The starting design was a nanobody that sat against a DUF1579 domain-containing protein from Alphaproteobacteria, using mostly CDR3 with help from the other loops and the framework. All structures and binding effects here were computed, so none should be taken as a laboratory result.

Target: MFEGEATCWNILGGVGSVEELRIPSRNFSGMGLRLLDMTTFVWSDFWVNAKSGVLTTPGQTGSFENGVGIFGADDMDGDKPIKVRGIWDQITPTSCRWSQAVSRDGGRTWDENWIMQWTRVS

Starting nanobody, numbered sequentially along the chain: QVQLVESGGGLVQAGGSLRLSCAASGYALDNYAFGWFRQAPGKEREGVAAMIWSSGRTLYADSVKGRFTISRDKGKNTVYLQMDSLKPEDTATYYCAAVNIVDFLTRGPHWGQGTQVTVSS

Modelled complex:
């Protein structure tokens, strides 16, 4: 377990949202960029790691239903195709949970590999 | 959360007009973008028009520009789609949708149940 901080703000009149994530103990930082496609009402979630400066494209797409946000994309582990999934859940006005999972069997089973518990700084 | 109820669909001859309404209930509509989408049998749902509630900024599909107009009445919490110069290819079930653009953890989209528009030749 380790602590990090994020600063979030809306851009483009709400069509966009930016999150800067900082985890100094791991020498890790990056930016999440969320964009609403106004022609489909589907959100895309993009990431850039500070070490590379290269935005990950295509982003993960998804939506929120019943207080749960599910975002996903196809990706590669070396030359092997995988699926990646991010889930936002346990959402309250002051807290939420995000988890990331990978599937190596076309989405039949999922291995969680990153969990973040968020709380709003008072 | 936003609840959406569409109305105003029906049968109309080509060249005619219809006005669809989407009654929205919920809090803080200023936090939402609204859209009209349509789906014909055997086809994927496609976006028709969209609007940011607070600013009134709009976006239209190329196929409907100059014929369709999205608008709102803040006093009635209603979004409209005025459809003019209707063509048989406009025949579809029309859906109203809303997405929260301020609070990303409750973003939706939320969908209405749809209203049928049929344009005869």
């Amino acid at each position: 377990m380790f602590e990090g901080e994020a600063t979030c703000w809306n851009i483009l009149g709400g069509v966009g949202s930016v999150e800067e994530l900082r985890i100094p103990s791991r020498n890790f930082s990056g930016m999440g960029l969320r964009l609403l496609d106004m022609t489909t009402f589907v959100w895309s979630d993009f990431w850039v790691n500070a070490k590379s400066g290269v935005l990950t494209t295509p982003g993960q797409t998804g939506s929120f239903e019943n207080g749960v946000g599910i975002f996903g994309a196809d990706d590669m582990d070396g030359d092997k195709p995988i699926k990646v999934r991010g889930i936002w859940d346990q959402i309250t006005p002051t807290s939420c949970r995000w988890s990331q999972a990978v599937s190596r069997d076309g989405g039949r089973t999922w291995d969680e590999n990153w969990i973040m518990q968020w709380t709003r700084v008072s | 959360q936003v609840q959406l109820v569409e109305s105003g669909g029906g049968l109309v001859q080509a060249g005619g007009s219809l006005r669809l309404s989407c009654a929205a209930s919920g809090y803080a509509l200023d936090n939402y973008a609204f859209g009209w989408f349509r789906q014909a049998p055997g086809k994927e749902r496609e976006g028709v028009a969209a609007m940011i509630w607070s600013s009134g900024r709009t976006l239209y599909a190329d196929s409907v520009k100059g014929r369709f107009t999205i608008s709102r009445d803040k006093g009635k919490n209603t979004v409209y789609l005025q459809m003019d110069s209707l063509k048989p290819e406009d025949t579809a079930t029309y859906y109203c949708a809303a997405v929260n653009i301020v609070d990303f953890l409750t973003r939706g989209p939320h969908w209405g149940q749809g209203t049928q528009v049929t344009v005869s030749s």

Binder F37, A50, A97, V99 and P109 gathered around target F41, while binder A33 and L59 lay against target M38. In CDR3, F104 and L105 rested on target F64 and W88, and R107 on target W43. The backbones of binder V102 and G108 hydrogen-bonded to target N10 and F64, respectively. Each mutant was compared with the best design up to that point, the parent sequence.

A33→S/F34→H/V102→L was predicted to impair binding, and gave no reliable pose. In CDR1, A33 had touched target M38 and F34 had grazed target F41, so more polar replacements may have suited that greasy patch poorly. V102 had bonded through its backbone, which leucine could also have done.

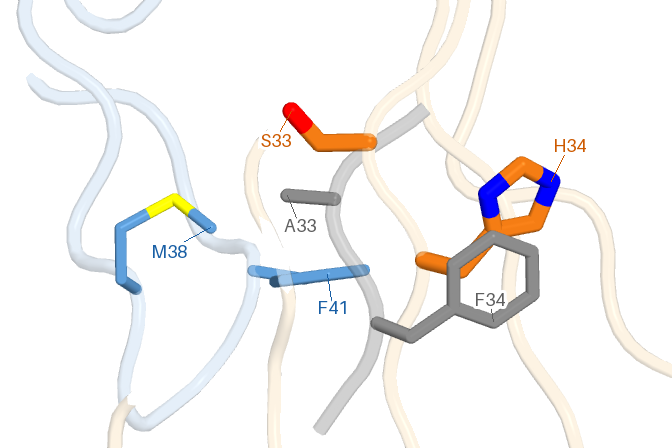
A33→S and F34→H near target M38 and F41, with old side chains in gray, new ones in orange and target residues in blue. In every panel, a dashed line is a polar contact in that particular model; the text counts only contacts that most of the models share.

A50→L/L59→W/G108→R was predicted to impair binding severely. The CDR2 residues A50 and L59 had already reached target F41 and M38, and G108 had lain against the target backbone. Enlarging all three may have crowded the interface, though no dependable pose emerged to check.

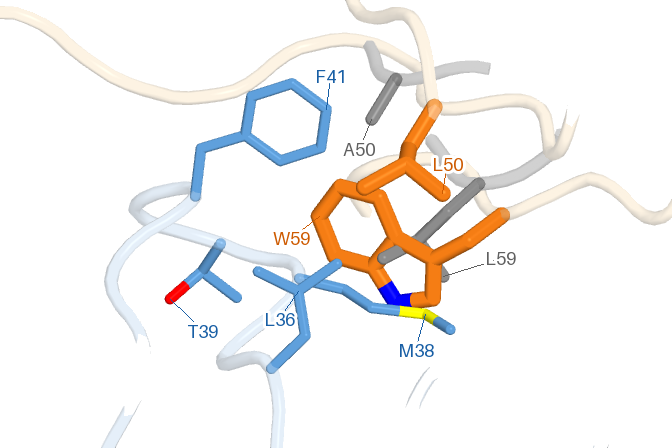
A50→L and L59→W with target L36, M38, T39 and F41.

With G35→L/L105→I/R107→L, the prediction was again a large impairment and an unresolved pose. G35, in CDR1, had only brushed target F41. Isoleucine branches closer to the backbone than leucine, which may have spoiled the fit of residue 105 among target F64, W88, I91 and C96, while leucine at 107 offered less reach along target W43.

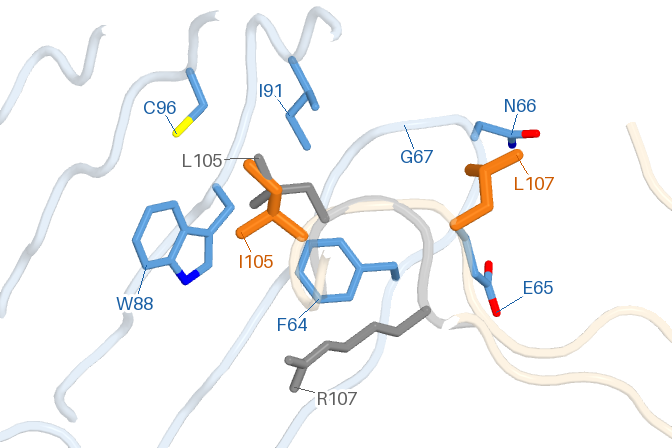
L105→I and R107→L with target F64, W88, I91 and C96.

G35→S/L105→G was also predicted to impair binding heavily. No new contacts could be trusted, but glycine removed the whole side chain that had filled the hydrophobic patch around target I91 and C96, a plausible cost whatever serine did near target F41.

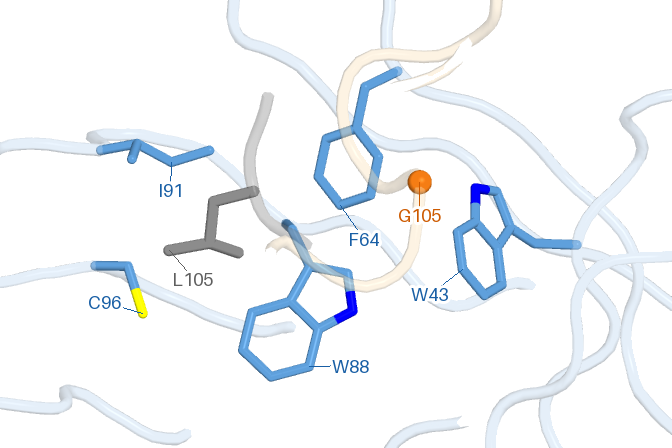
L105→G, overlaid on the parent's pose, with target F64, W88, I91 and C96.

For G35→W/A98→W/G108→D, binding was predicted to be greatly impaired, with no convincing placement. G35 and the CDR3 residue A98 had sat at the fringe of target F41, where two tryptophans may not have fitted. The aspartate's own effect beside target F64 could not be separated out.

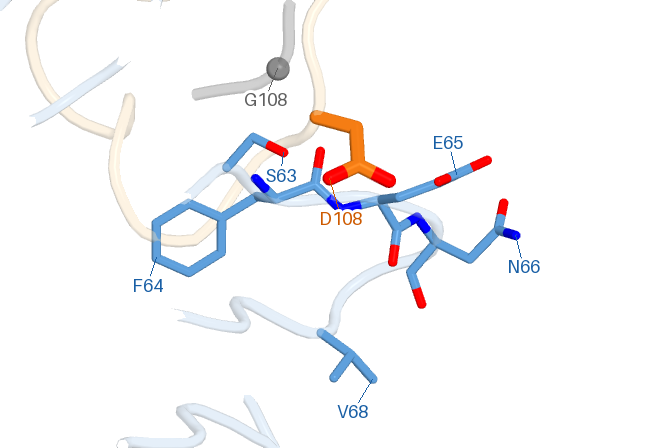
G108→D, overlaid on the parent's pose, with target S63, F64, E65 and N66.

G35→P/V102→L/R107→W was predicted to impair binding sharply and left the pose uncertain. Proline may have distorted the binder strand near target F41, and a rigid tryptophan may not have lain on target W43 as the flexible arginine had. Whether residue 102 kept its bond to target N10 was unknown.

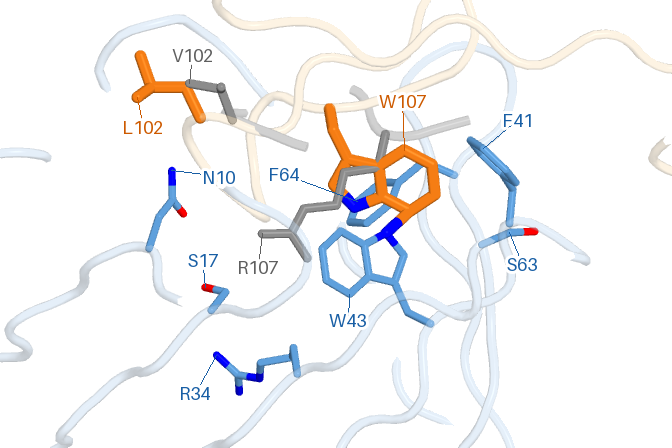
R107→W and V102→L with target N10, S17, R34 and W43.

A large predicted impairment also followed R57→Y/R107→K/G108→R. R57, in CDR2, had only skimmed target L12 and V15. Lysine kept the charge at 107 but lacked arginine's flat tip for lying on target W43, and arginine added bulk at 108 beside target F64. Without a credible pose, either explanation was a guess.

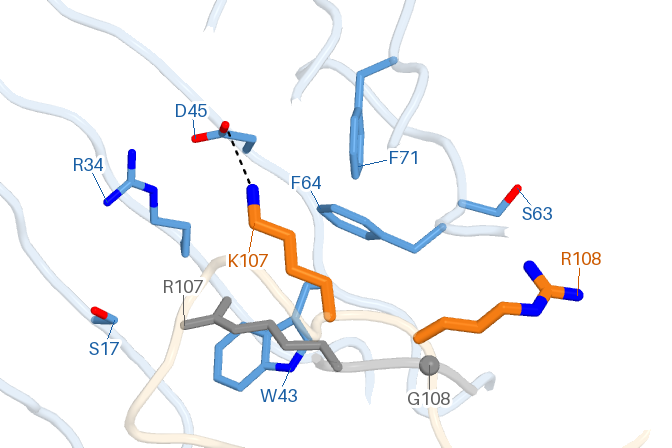
R107→K and G108→R with target R34, W43, S63 and F64.

V99→G/V102→G/G108→T was predicted to impair binding, and the complex was poorly defined. V99 had nestled among target L36, F41 and W43, so glycine probably left a hole. The two new glycines may also have loosened the loop that bonded to target N10 and F64.

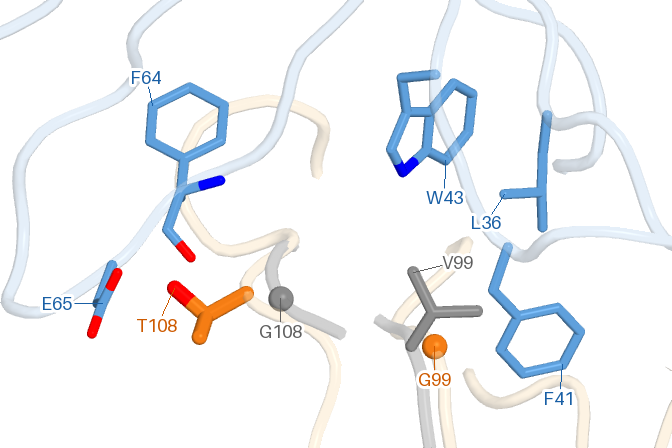
G108→T and V99→G with target L36, F41, W43 and F64.

G35→F/L59→Y/F104→Y was predicted to impair binding badly, again without a trustworthy pose. It put rings where glycine had grazed target F41 and leucine had met target M38, and added a hydroxyl to the ring on target F64 and W88. Crowding or a buried polar group could have been responsible.

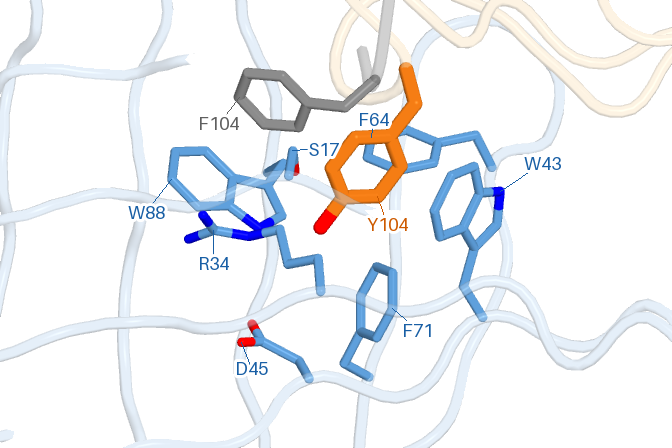
F104→Y with target W43, F64, F71 and W88.

V99→W/F104→I likewise brought a large predicted impairment and no settled placement. Both edits stayed hydrophobic, which suggested that shape mattered: tryptophan may have overfilled the space by target L36, F41 and W43, and isoleucine lacked the flat face that had met target F64 and W88.

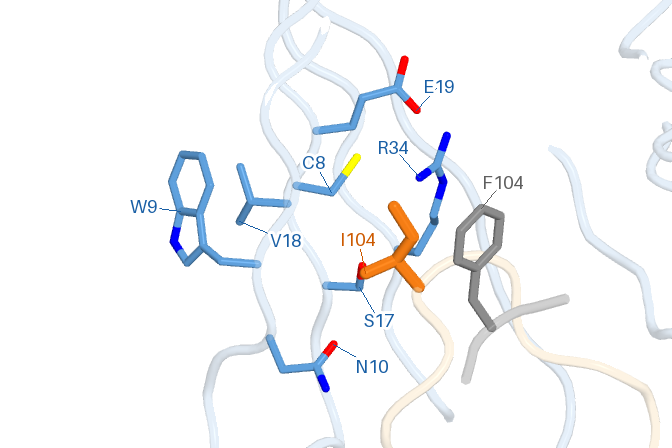
F104→I, overlaid on the parent's pose, with target C8, W9, N10 and S17.

A33→V/L105→F/P109→R was predicted to improve binding and became the parent sequence. Proline at 109 had simply leaned on target F41. Arginine kept that contact and added a salt bridge to target E65, plus hydrogen bonds to target S63 and the F41 backbone. It also took over the backbone bond to target F64 from G108. Its long, positively charged side chain seemed well matched to an aromatic ring beside an acid.

Meanwhile, residue 105 left target F64, W88 and I91 to lie on C96 and R120, binder D103 paired with target R120, and V33 reached target F41 as well as M38. The arginine's network was an attractive explanation, but no edit was tested alone.

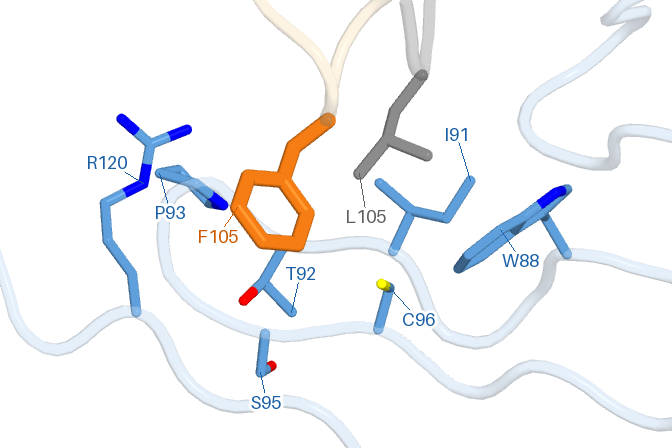
L105→F with target W88, I91, C96 and R120.

G35→V/F105→E/G108→V was predicted to impair binding drastically, leaving no clear pose. Glutamate replaced the ring on target C96 and R120, and any attraction to that arginine may not have repaid the lost packing. The valines added branched bulk where glycines had just brushed target F41 and F64.

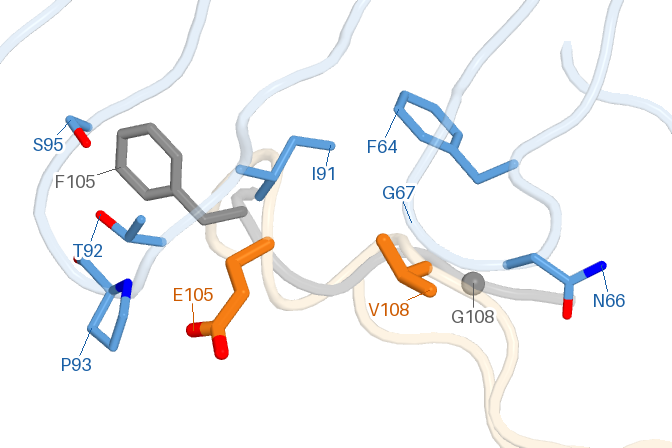
F105→E and G108→V with target F64, N66, I91 and S95.

R57→Y/G108→S was predicted to leave binding about unchanged and was not kept. Tyrosine lost the faint contact with target L12 and V15, while serine grazed target F64 as glycine had. Binder A50 and I52 picked up target M38, and F105 reached target T94, without net benefit. Position 108 apparently did not require glycine in this parent.

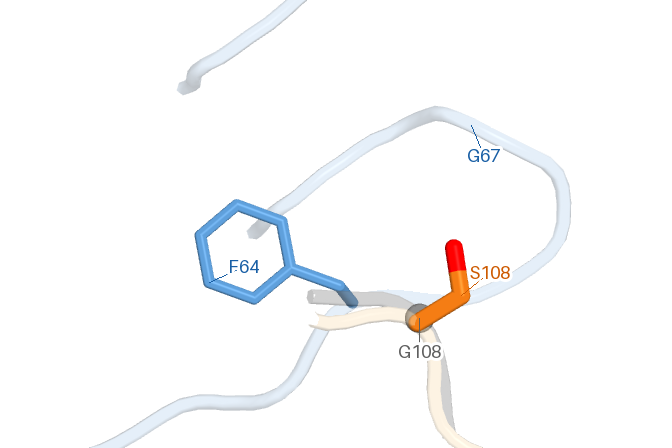
G108→S with target F64 and G67.

A28→T/G108→E was predicted to improve binding, and both edits were carried forward. Residue 28, in CDR1, made no lasting contact before or after. Glutamate went beyond glycine's light touch on target F64, lying along E65 and N66 and hydrogen-bonding to the backbone of N66 and G67. A carboxylate suits exposed backbone NH groups, making it the likelier contributor. Elsewhere, binder F104 traded target W88 for C8, F105 touched target T94, and R107 came near the like-charged target R34.

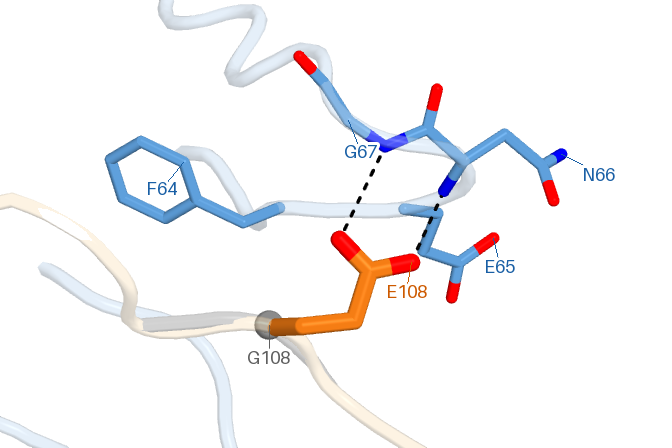
G108→E with target F64, E65, N66 and G67.

F105→L/T106→S/E108→G was predicted to impair binding. Leucine touched target I91 and C96, where the ring had spanned T94, S95, C96 and R120, and serine lost threonine's slight contact with target I91. Glycine gave up the bonds to target N66 and G67, and binder R109 lost its bond to the target F41 backbone. These losses apparently outweighed relief of the R107 charge clash and new packing by binder A50 and F104.

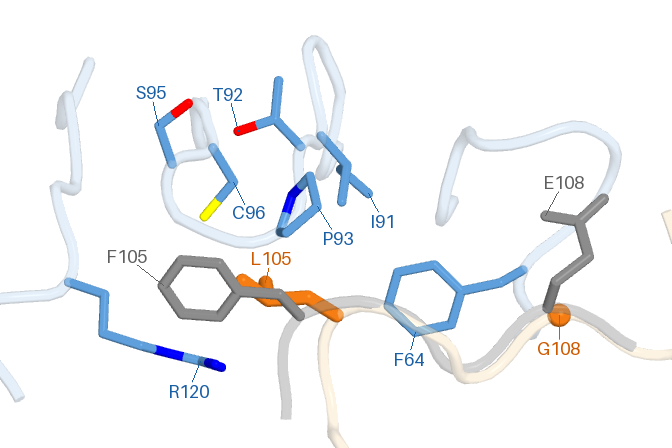
F105→L and E108→G with target F64, I91, C96 and R120.

V33→A/S55→D/T106→S was predicted to improve binding and was kept. Alanine still met target M38 and F41, so valine's extra bulk seemed unnecessary. Residue 55, in CDR2, remained without a steady contact, S106 grazed target F64 as well as I91, and binder F105 gained target W118. These small shifts did not clearly explain the gain, but they suggested that T106→S had not been the main problem in the previous mutant.

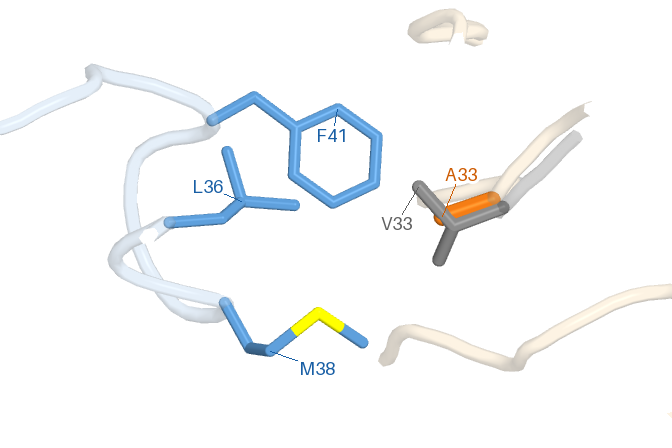
V33→A with target L36, M38 and F41.

That mutant was the best overall, with a confidently modelled interface and predicted binding far better than the start. Its net edits were A28→T/S55→D/L105→F/T106→S/G108→E/P109→R.

Final nanobody: QVQLVESGGGLVQAGGSLRLSCAASGYTLDNYAFGWFRQAPGKEREGVAAMIWSDGRTLYADSVKGRFTISRDKGKNTVYLQMDSLKPEDTATYYCAAVNIVDFFSRERHWGQGTQVTVSS

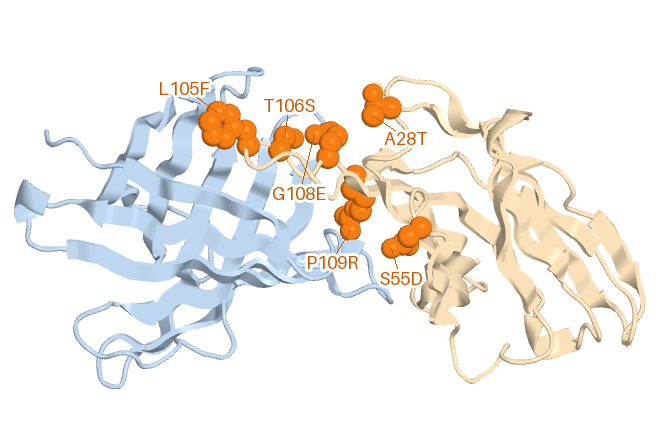
The final complex, with the target pale blue, the binder pale orange and side chains that differ from the start as orange spheres.

For this target, the predictions favored a close hydrophobic fit around its M38, F41 and W43, using small residues at binder 33, 50 and 97, valine at 99, and F37 and L59 alongside. They favored phenylalanine at binder 104, finally lying on target C8, W9, N10 and S17, and at 105, on target T94 to C96, W118 and R120. The preferred polar residues were R109, for target S63, E65 and nearby backbone, and E108, for the target N66 and G67 backbone. Binder R107 was retained despite neighboring target R34, and ended up bonding to target N10 and S17 while resting on W43 and F64.

The predictions argued against replacing binder G35 or R107, gutting or overfilling position 99, and putting glycine or an acid at 105. Those edits always came with others, so each is a caution rather than a rule.